User: An aspartate sits where a strand gives way to a helix in my target, a RelE/ParE family toxin of a type II toxin-antitoxin system from Polaribacter. How does this nanobody engage that site?

Target: MVTSISIVWSDKAKADLRYIHDRILDRTKSRNNAKNVKLDILHASKNIEFVEQYQVDEFLGKPFRRIIVRHFKLIYFVESKSSIIILEVFDSYRNPIEIRR

Starting nanobody: QVQLQESGGGLVQAGGSLRVSCAASGRPVSTYNGAWFRQAPGKEREFLAAMLRSGKTHYGDSVRGRFTISRDYAKNSVDLQLDGLRPEDTAVYYCAALVARTTGGIKSYSEYWGQGTQVTVSS

Modelled complex:
């Protein structure tokens, strides 16, 4: 596996990350805590080295896979062997999967 | 900007077939990842099929072998052929598109959803 992987965030996933950041800031009143959670999520997405690295999402199935970071779940979509798209990020403790309703 | 419009839903008897279409405006169908989902009242939305920009297809486990996703370049649509329909296939069928864009040199993807088309399968 020498080929680099293109990792792109969807508009929704970017908005999800902002929401998570802002909610942590509001709840804890800590800019450092909110920043560190956001960075951990971003760093986890950057560490994907091959497209099947993480488990297929049990609710959506292929071609969707998931990453767990702290208590957050990242759903990504495998577009090709060299391209993935981060589709959504959510807090698995408070709002498991809203596509659902 | 892309707009999606589903069509082709309706009432059909069990064992029958329907073809649902997702016409797109603003972008050729070959330039985006298209997908179909469905949702029955009180249930979670279920993935049915995807047609990637490359032409590669994926199917949800519950519909593999019965549903077929394809592109219709003349209509600029992503279509889903629904065969062997059963009452449990009754749902609102939604199409979705994941469209690449670049803003200020930064790549992203925008998600678009249609309003849905009702499929009702009677026994």

Model: Every structure and outcome here is computed, with no affinity measured. Numbering is sequential along each chain, rather than by an antibody scheme.

That aspartate is the target's Asp11, which meets Arg101, Ser108, Tyr109 and Ser110 of the binder's CDR3. On the target's strands, Phe77 lies against the binder's Asn33, Leu52 and Leu98, while Glu79 pairs with the binder's Arg53. The binder's Phe47 and His58 rest on the target's Pro63.

User: Could you help me understand the effect of R101Q+S108L on how well the binder recognises the target?

Model: Predicted recognition suffers. The binder's Arg101 loses its salt bridge to the target's Asp11. Leu108 rests against that aspartate but cannot make serine's hydrogen bonds to it, to Lys14 or to the Trp9 backbone. Losing these polar contacts together probably explains the decline.

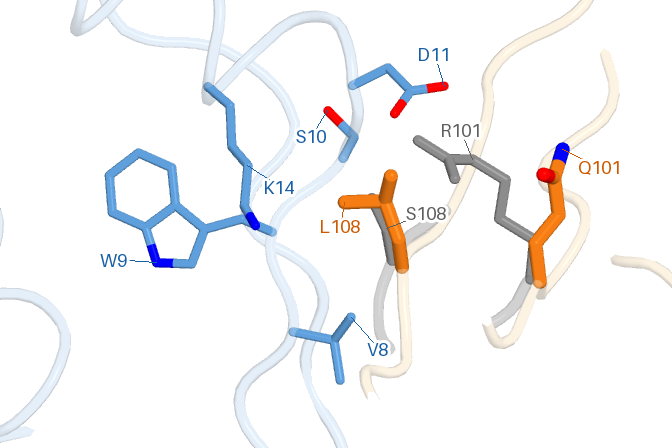
R101Q+S108L near the target's Trp9, Asp11 and Lys14, with old side chains gray, new ones orange and target residues blue. Throughout, dashed lines are the polar contacts of just the one model drawn; the description keeps to bonds found in a majority of the models.

User: Would L52Q+I106L hurt how this binder sticks?

Model: No, likely no real effect. In CDR2, Gln52 gives up leucine's packing on the target's Phe77 but hydrogen bonds to the backbone of Val78 and Glu79, perhaps an even trade. The binder's Ile106 only grazes the target's Lys14, so it has little to lose.

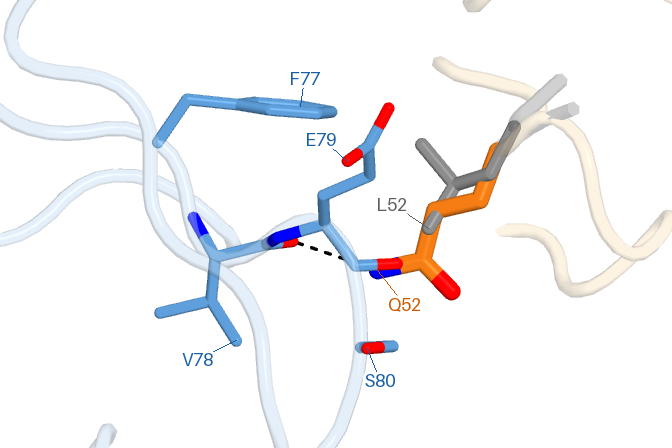
L52Q beside the target's Phe77, Val78 and Glu79.

User: Does R101S+S108E make it a weaker binder?

Model: Yes, it is predicted to be weaker. The salt bridge to the target's Asp11 disappears, as do the hydrogen bonds from the binder's Ser108. Glu108 merely brushes the target's Val8, and its negative charge plausibly suits the neighbourhood of Asp11 poorly.

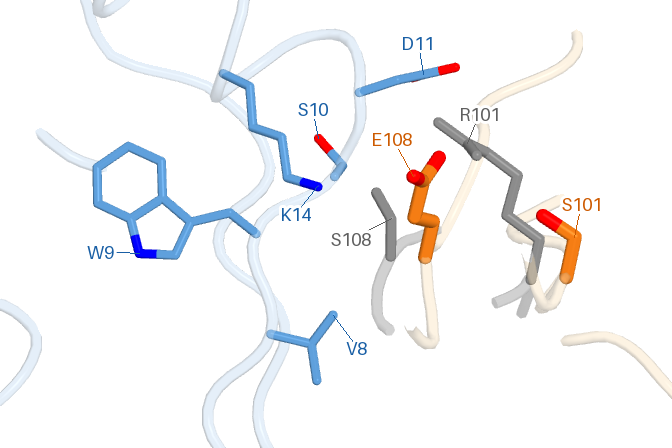
R101S+S108E near the target's Val8, Asp11 and Lys14.

User: Does it bind better with K107R+E111D?

Model: No, about the same in the predictions. Both CDR3 substitutions preserve charge. Arg107 has less contact with the target's Val8, and Asp111 trades packing on the target's Lys12 for a backbone hydrogen bond there. The binder's Ser108 also loses its hydrogen bonds, suggesting they are dispensable by themselves.

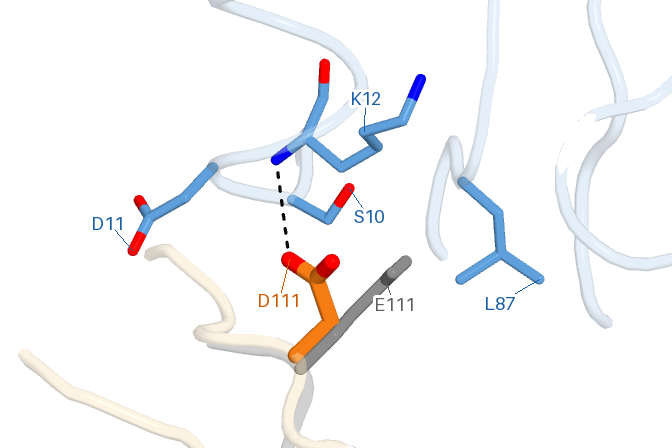
E111D beside the target's Ser10, Asp11 and Lys12.

User: What does N33L+L98W do to recognition?

Model: It suffers, according to the model. In CDR1, Leu33 still touches the target's Phe77 but cannot make asparagine's hydrogen bond to Glu79. In CDR3, Leu98 fits against the target's Phe77, Ile85 and Leu87, whereas the bulkier tryptophan keeps only Leu87. Either loss could be responsible.

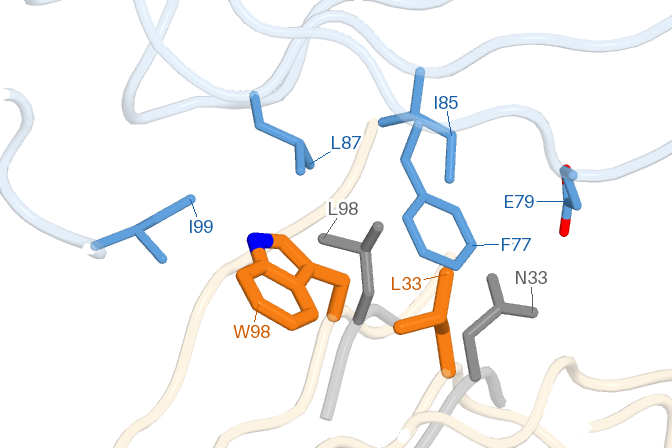
N33L+L98W against the target's Phe77, Glu79, Ile85 and Leu87.

User: Would H58L+Y109N hurt binding?

Model: Yes, it's predicted to hurt, and the mutant has no reliable docked position. The binder's Tyr109 normally covers the target's Val8, Ser10 and Ile85 and hydrogen bonds to Glu79, a span probably beyond asparagine. His58, which rests on the target's Pro63, is replaced too, so the cause is uncertain.

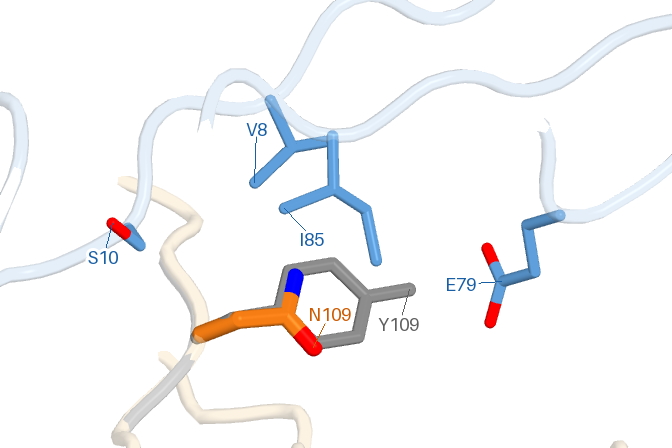
Y109N with the target's Val8, Ser10, Glu79 and Ile85.

User: Is the binder weaker with K107F+Y109H?

Model: Yes, far weaker by prediction, with no convincing complex. Both original residues lie against the target's Val8. Histidine retains a ring at 109, but a smaller, more polar one that may cover Val8 and Ile85 poorly. Phe107 could also contribute.

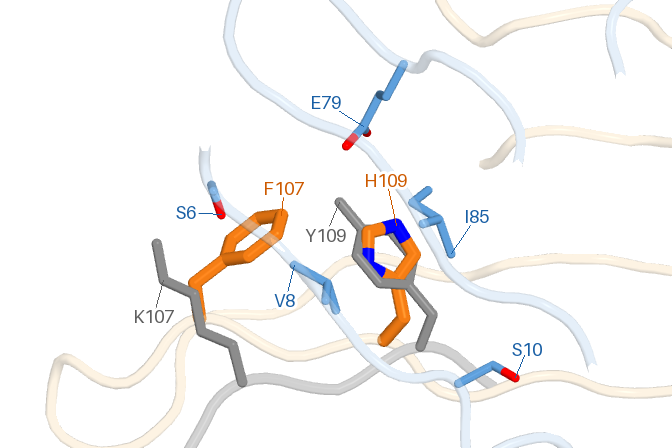
K107F+Y109H near the target's Val8, Ser10 and Ile85.

User: Does N33H+Y59F bind better?

Model: Yes, it is expected to, and this mutant becomes the running best. His33 retains asparagine's packing on the target's Phe77 and Glu79 and its hydrogen bond to Glu79. The binder's new Phe59 only skims the target's Lys62. Histidine's ring may fit Phe77 more snugly, but such similar contacts don't clearly explain the gain.

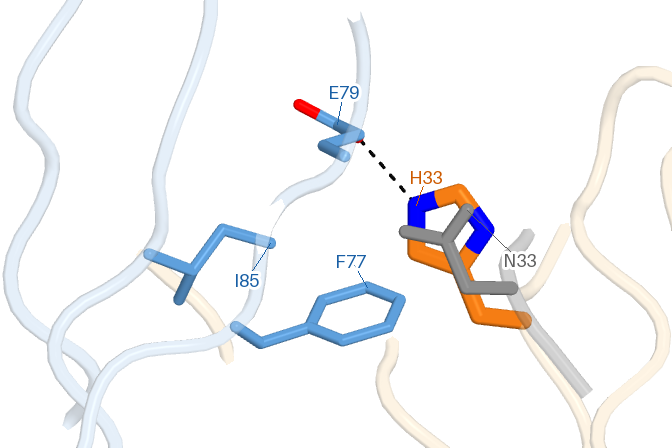
N33H beside the target's Phe77, Glu79 and Ile85.

User: Building on that, how does F59L+Y109F affect recognition?

Model: It looks essentially the same in the model. Phe109 loses the hydroxyl's bond to the target's Glu79 but keeps the packing on Val8, Ser10 and Ile85 and the backbone bond to Asp11. The ring therefore seems more important than its hydroxyl. The binder's Leu59 makes no lasting contact.

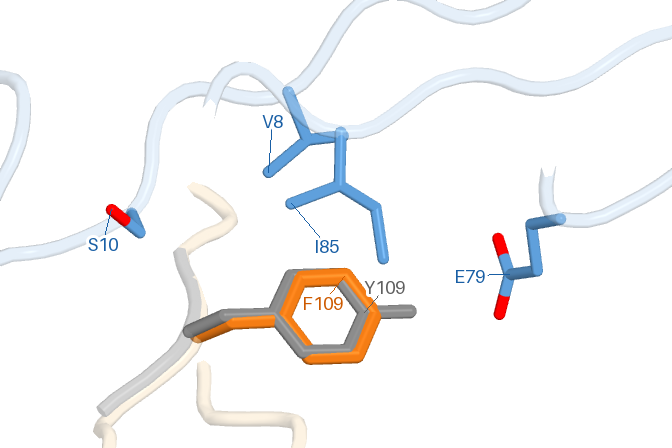
Y109F with the target's Val8, Ser10, Glu79 and Ile85.

User: Would L52E+Y109R hurt?

Model: Yes, it's predicted to hurt badly, leaving no dependable binding arrangement. Arginine replaces the ring over the target's Val8 and Ile85 with a flexible, charged chain. Glutamate replaces the leucine on the target's Phe77, bringing negative charge near Glu79. Both are plausible mismatches.

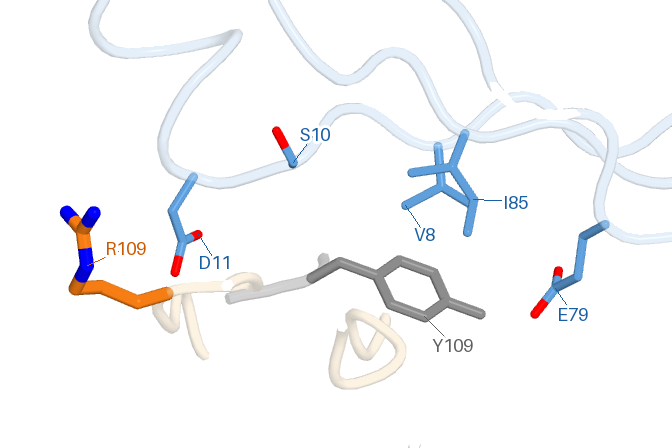
Y109R laid onto the earlier design's pose, near the target's Val8, Glu79 and Ile85.

User: Does H33Y+L52Y weaken binding?

Model: Yes, the prediction is weaker. Tyr33 keeps histidine's contacts, and Tyr52 adds packing on the target's Glu79 and a bond to the Val78 backbone. The binder's Lys107 leaves the target's Val8, but the contacts offer no clear explanation. Two large rings may crowd this patch.

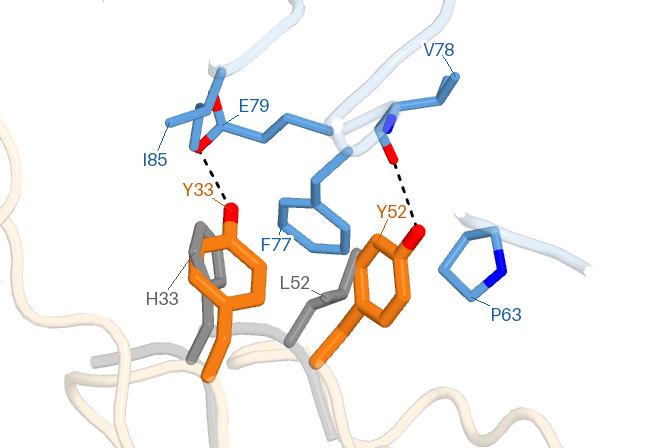
H33Y+L52Y around the target's Phe77, Val78 and Glu79.

User: Is binding better with Y109N+S110P?

Model: No, it is predicted to be far worse, and no trustworthy complex emerges. Asparagine removes the ring over the target's Val8 and Ile85. Proline removes the serine hydroxyl that bonds to the target's Asp11, and may also distort the neighbouring backbone pairing.

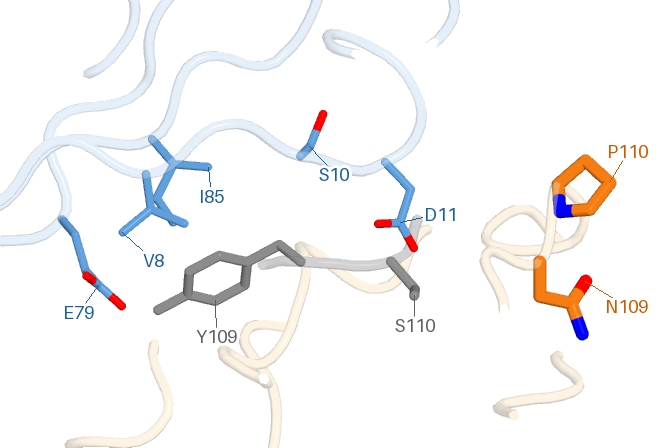
Y109N+S110P laid onto the earlier design's pose, near the target's Val8, Asp11 and Ile85.

User: What effect does L98V+S110L have on recognition?

Model: Modelled recognition suffers greatly, with the binder's placement uncertain. Valine may be too short to fill leucine's place against the target's Phe77, Ile85 and Leu87. Leu110 offers the target's Asp11 a hydrocarbon in place of a hydrogen bond donor.

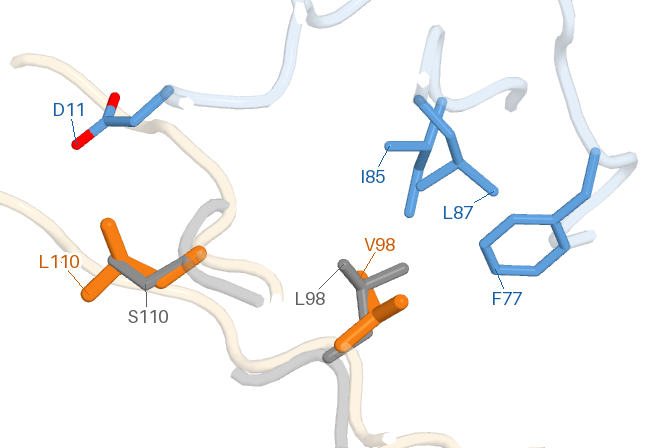
L98V+S110L with the target's Asp11, Phe77, Ile85 and Leu87.

User: Would S108K+S110Y hurt how it sticks?

Model: Yes, severely in the predictions, which find no credible docking. Both serines hydrogen bond to the target's Asp11 in the running best. Lysine could in principle pair with an aspartate, so bulky Tyr110 is the likelier problem, though the substitutions aren't separated.

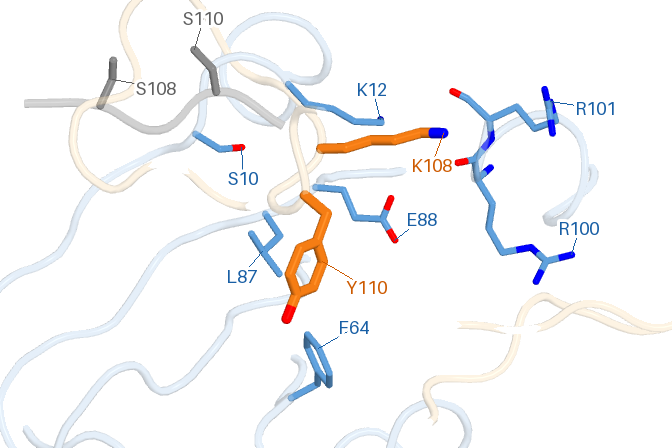
S108K+S110Y laid onto the earlier design's pose, with the target's Ser10, Lys12, Leu87 and Glu88.

User: Does L52R+Y109F make it weaker?

Model: Yes, weaker as modelled. Phe109 again keeps its packing and loses the bond to the target's Glu79. Arg52 stays on the target's Phe77 and bonds to the Val78 backbone, while the binder's Lys107 leaves Val8. Since Y109F is tolerated alongside F59L, suspicion falls on arginine or the combination.

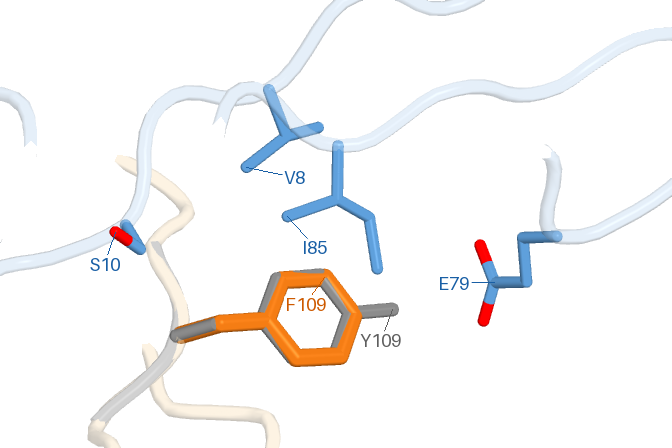
Y109F beside the target's Val8, Ser10, Glu79 and Ile85.

User: Does it bind better with R53K+S110D?

Model: No, the prediction is worse. Lys53 retains arginine's charge but not its salt bridge to the target's Glu79. Asp110 replaces a hydrogen bond to the target's Asp11 with a nearby like charge. Both acidic target residues thus lose a partner, which probably accounts for the drop.

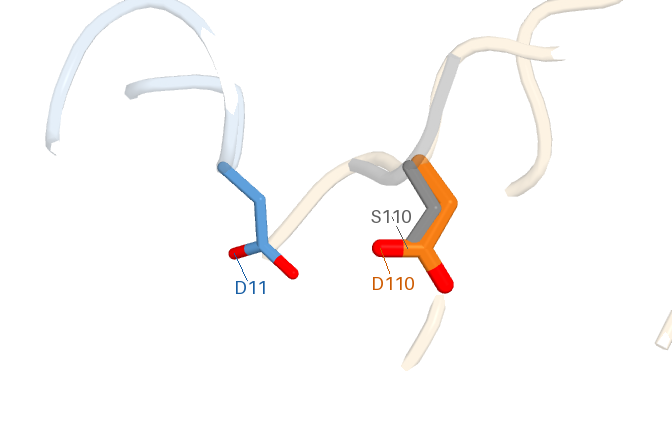
S110D beside the target's Asp11.

User: How does R101I+S108R affect recognition?

Model: Predicted recognition is essentially unchanged. In the running best, the binder's Arg101 hardly reaches the target's Asp11, so isoleucine sacrifices little. Arg108 replaces serine's hydrogen bond with a salt bridge to that aspartate, a suitable pairing that brings no evident net gain.

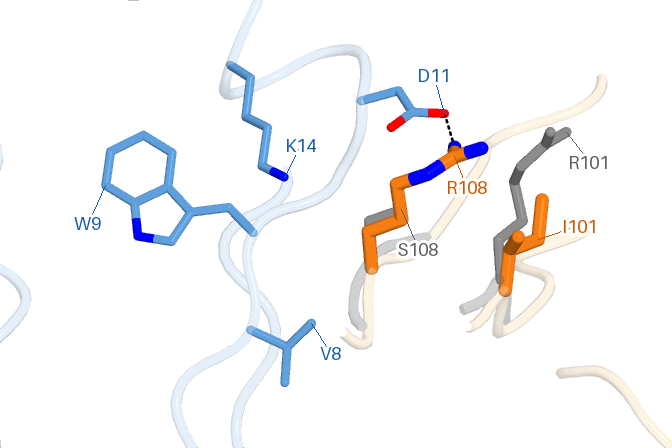
S108R+R101I near the target's Trp9, Asp11 and Lys14.

User: Would F59M+S108G hurt?

Model: No, little effect is expected. The binder's Met59 grazes the target's Lys62 just as phenylalanine does. Gly108 gives up the hydrogen bond to the target's Asp11, while the binder's Glu111 gains one to the Lys12 backbone. Serine again seems optional at 108.

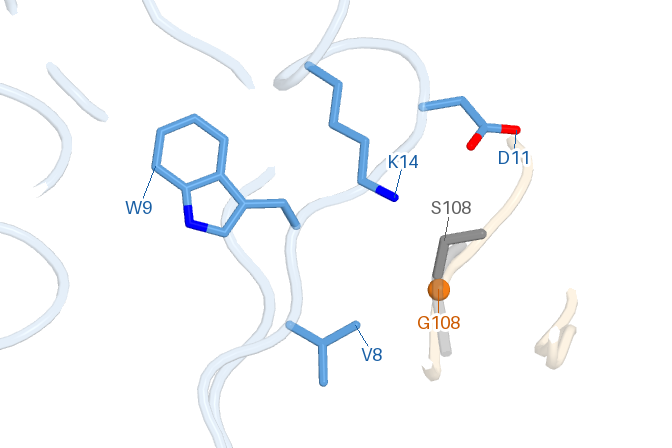
S108G near the target's Val8, Trp9 and Asp11.

User: Does H58W+S108H make it a weaker binder?

Model: No, a far stronger one by prediction, and it becomes the running best. In CDR2, Trp58 extends histidine's contact with the target's Pro63 to Lys62. His108 keeps a hydrogen bond to the target's Asp11, and the binder's Tyr109 gains a backbone bond to Trp9. Broader packing and fuller backbone pairing may outweigh the binder's Glu111 nearing Asp11, but neither substitution can take sole credit.

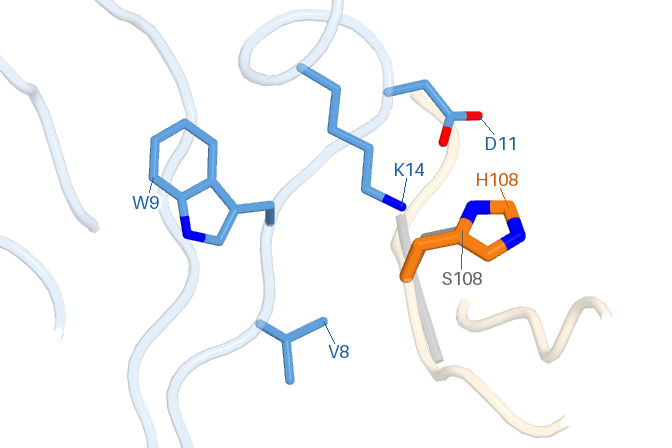
S108H near the target's Val8, Trp9, Asp11 and Lys14.

User: Which design is best overall?

Model: The one carrying N33H+H58W+Y59F+S108H. It is predicted to bind far better than the start, with a confidently modelled interface.

Final nanobody: QVQLQESGGGLVQAGGSLRVSCAASGRPVSTYHGAWFRQAPGKEREFLAAMLRSGKTWFGDSVRGRFTISRDYAKNSVDLQLDGLRPEDTAVYYCAALVARTTGGIKHYSEYWGQGTQVTVSS

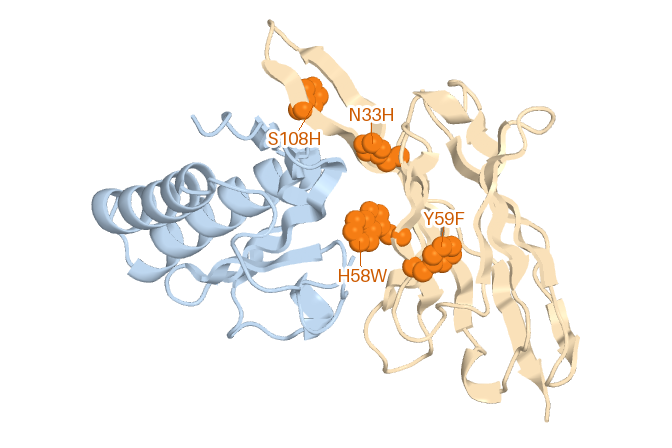
The final complex, with the target pale blue, the binder pale orange and side chains that differ from the start as orange spheres.

User: So what does this target want from a binder?

Model: The predictions favor tyrosine or phenylalanine at binder position 109, covering the target's Val8 and Ile85 while its backbone pairs with Trp9 and Asp11. They favor small, polar Ser110 facing Asp11. Position 108 is more permissive, with histidine in the best design.

Around the target's Phe77 and Glu79, they favor the binder's Leu98 for hydrophobic packing, His33 for packing plus a hydrogen bond, Arg53 for a salt bridge, and leucine or perhaps glutamine at 52. The binder's aromatic Phe47 and Trp58 cover the loop around the target's Pro63, while binder position 59 tolerates several hydrophobic residues.

Because the substitutions come in pairs, individual effects remain inferences. Still, the predictions argue against polar or charged replacements for the ring at 109, bulk or proline at 110, resizing Leu98, crowding positions 33 and 52, and adding acidic side chains beside the target's Asp11 or Glu79.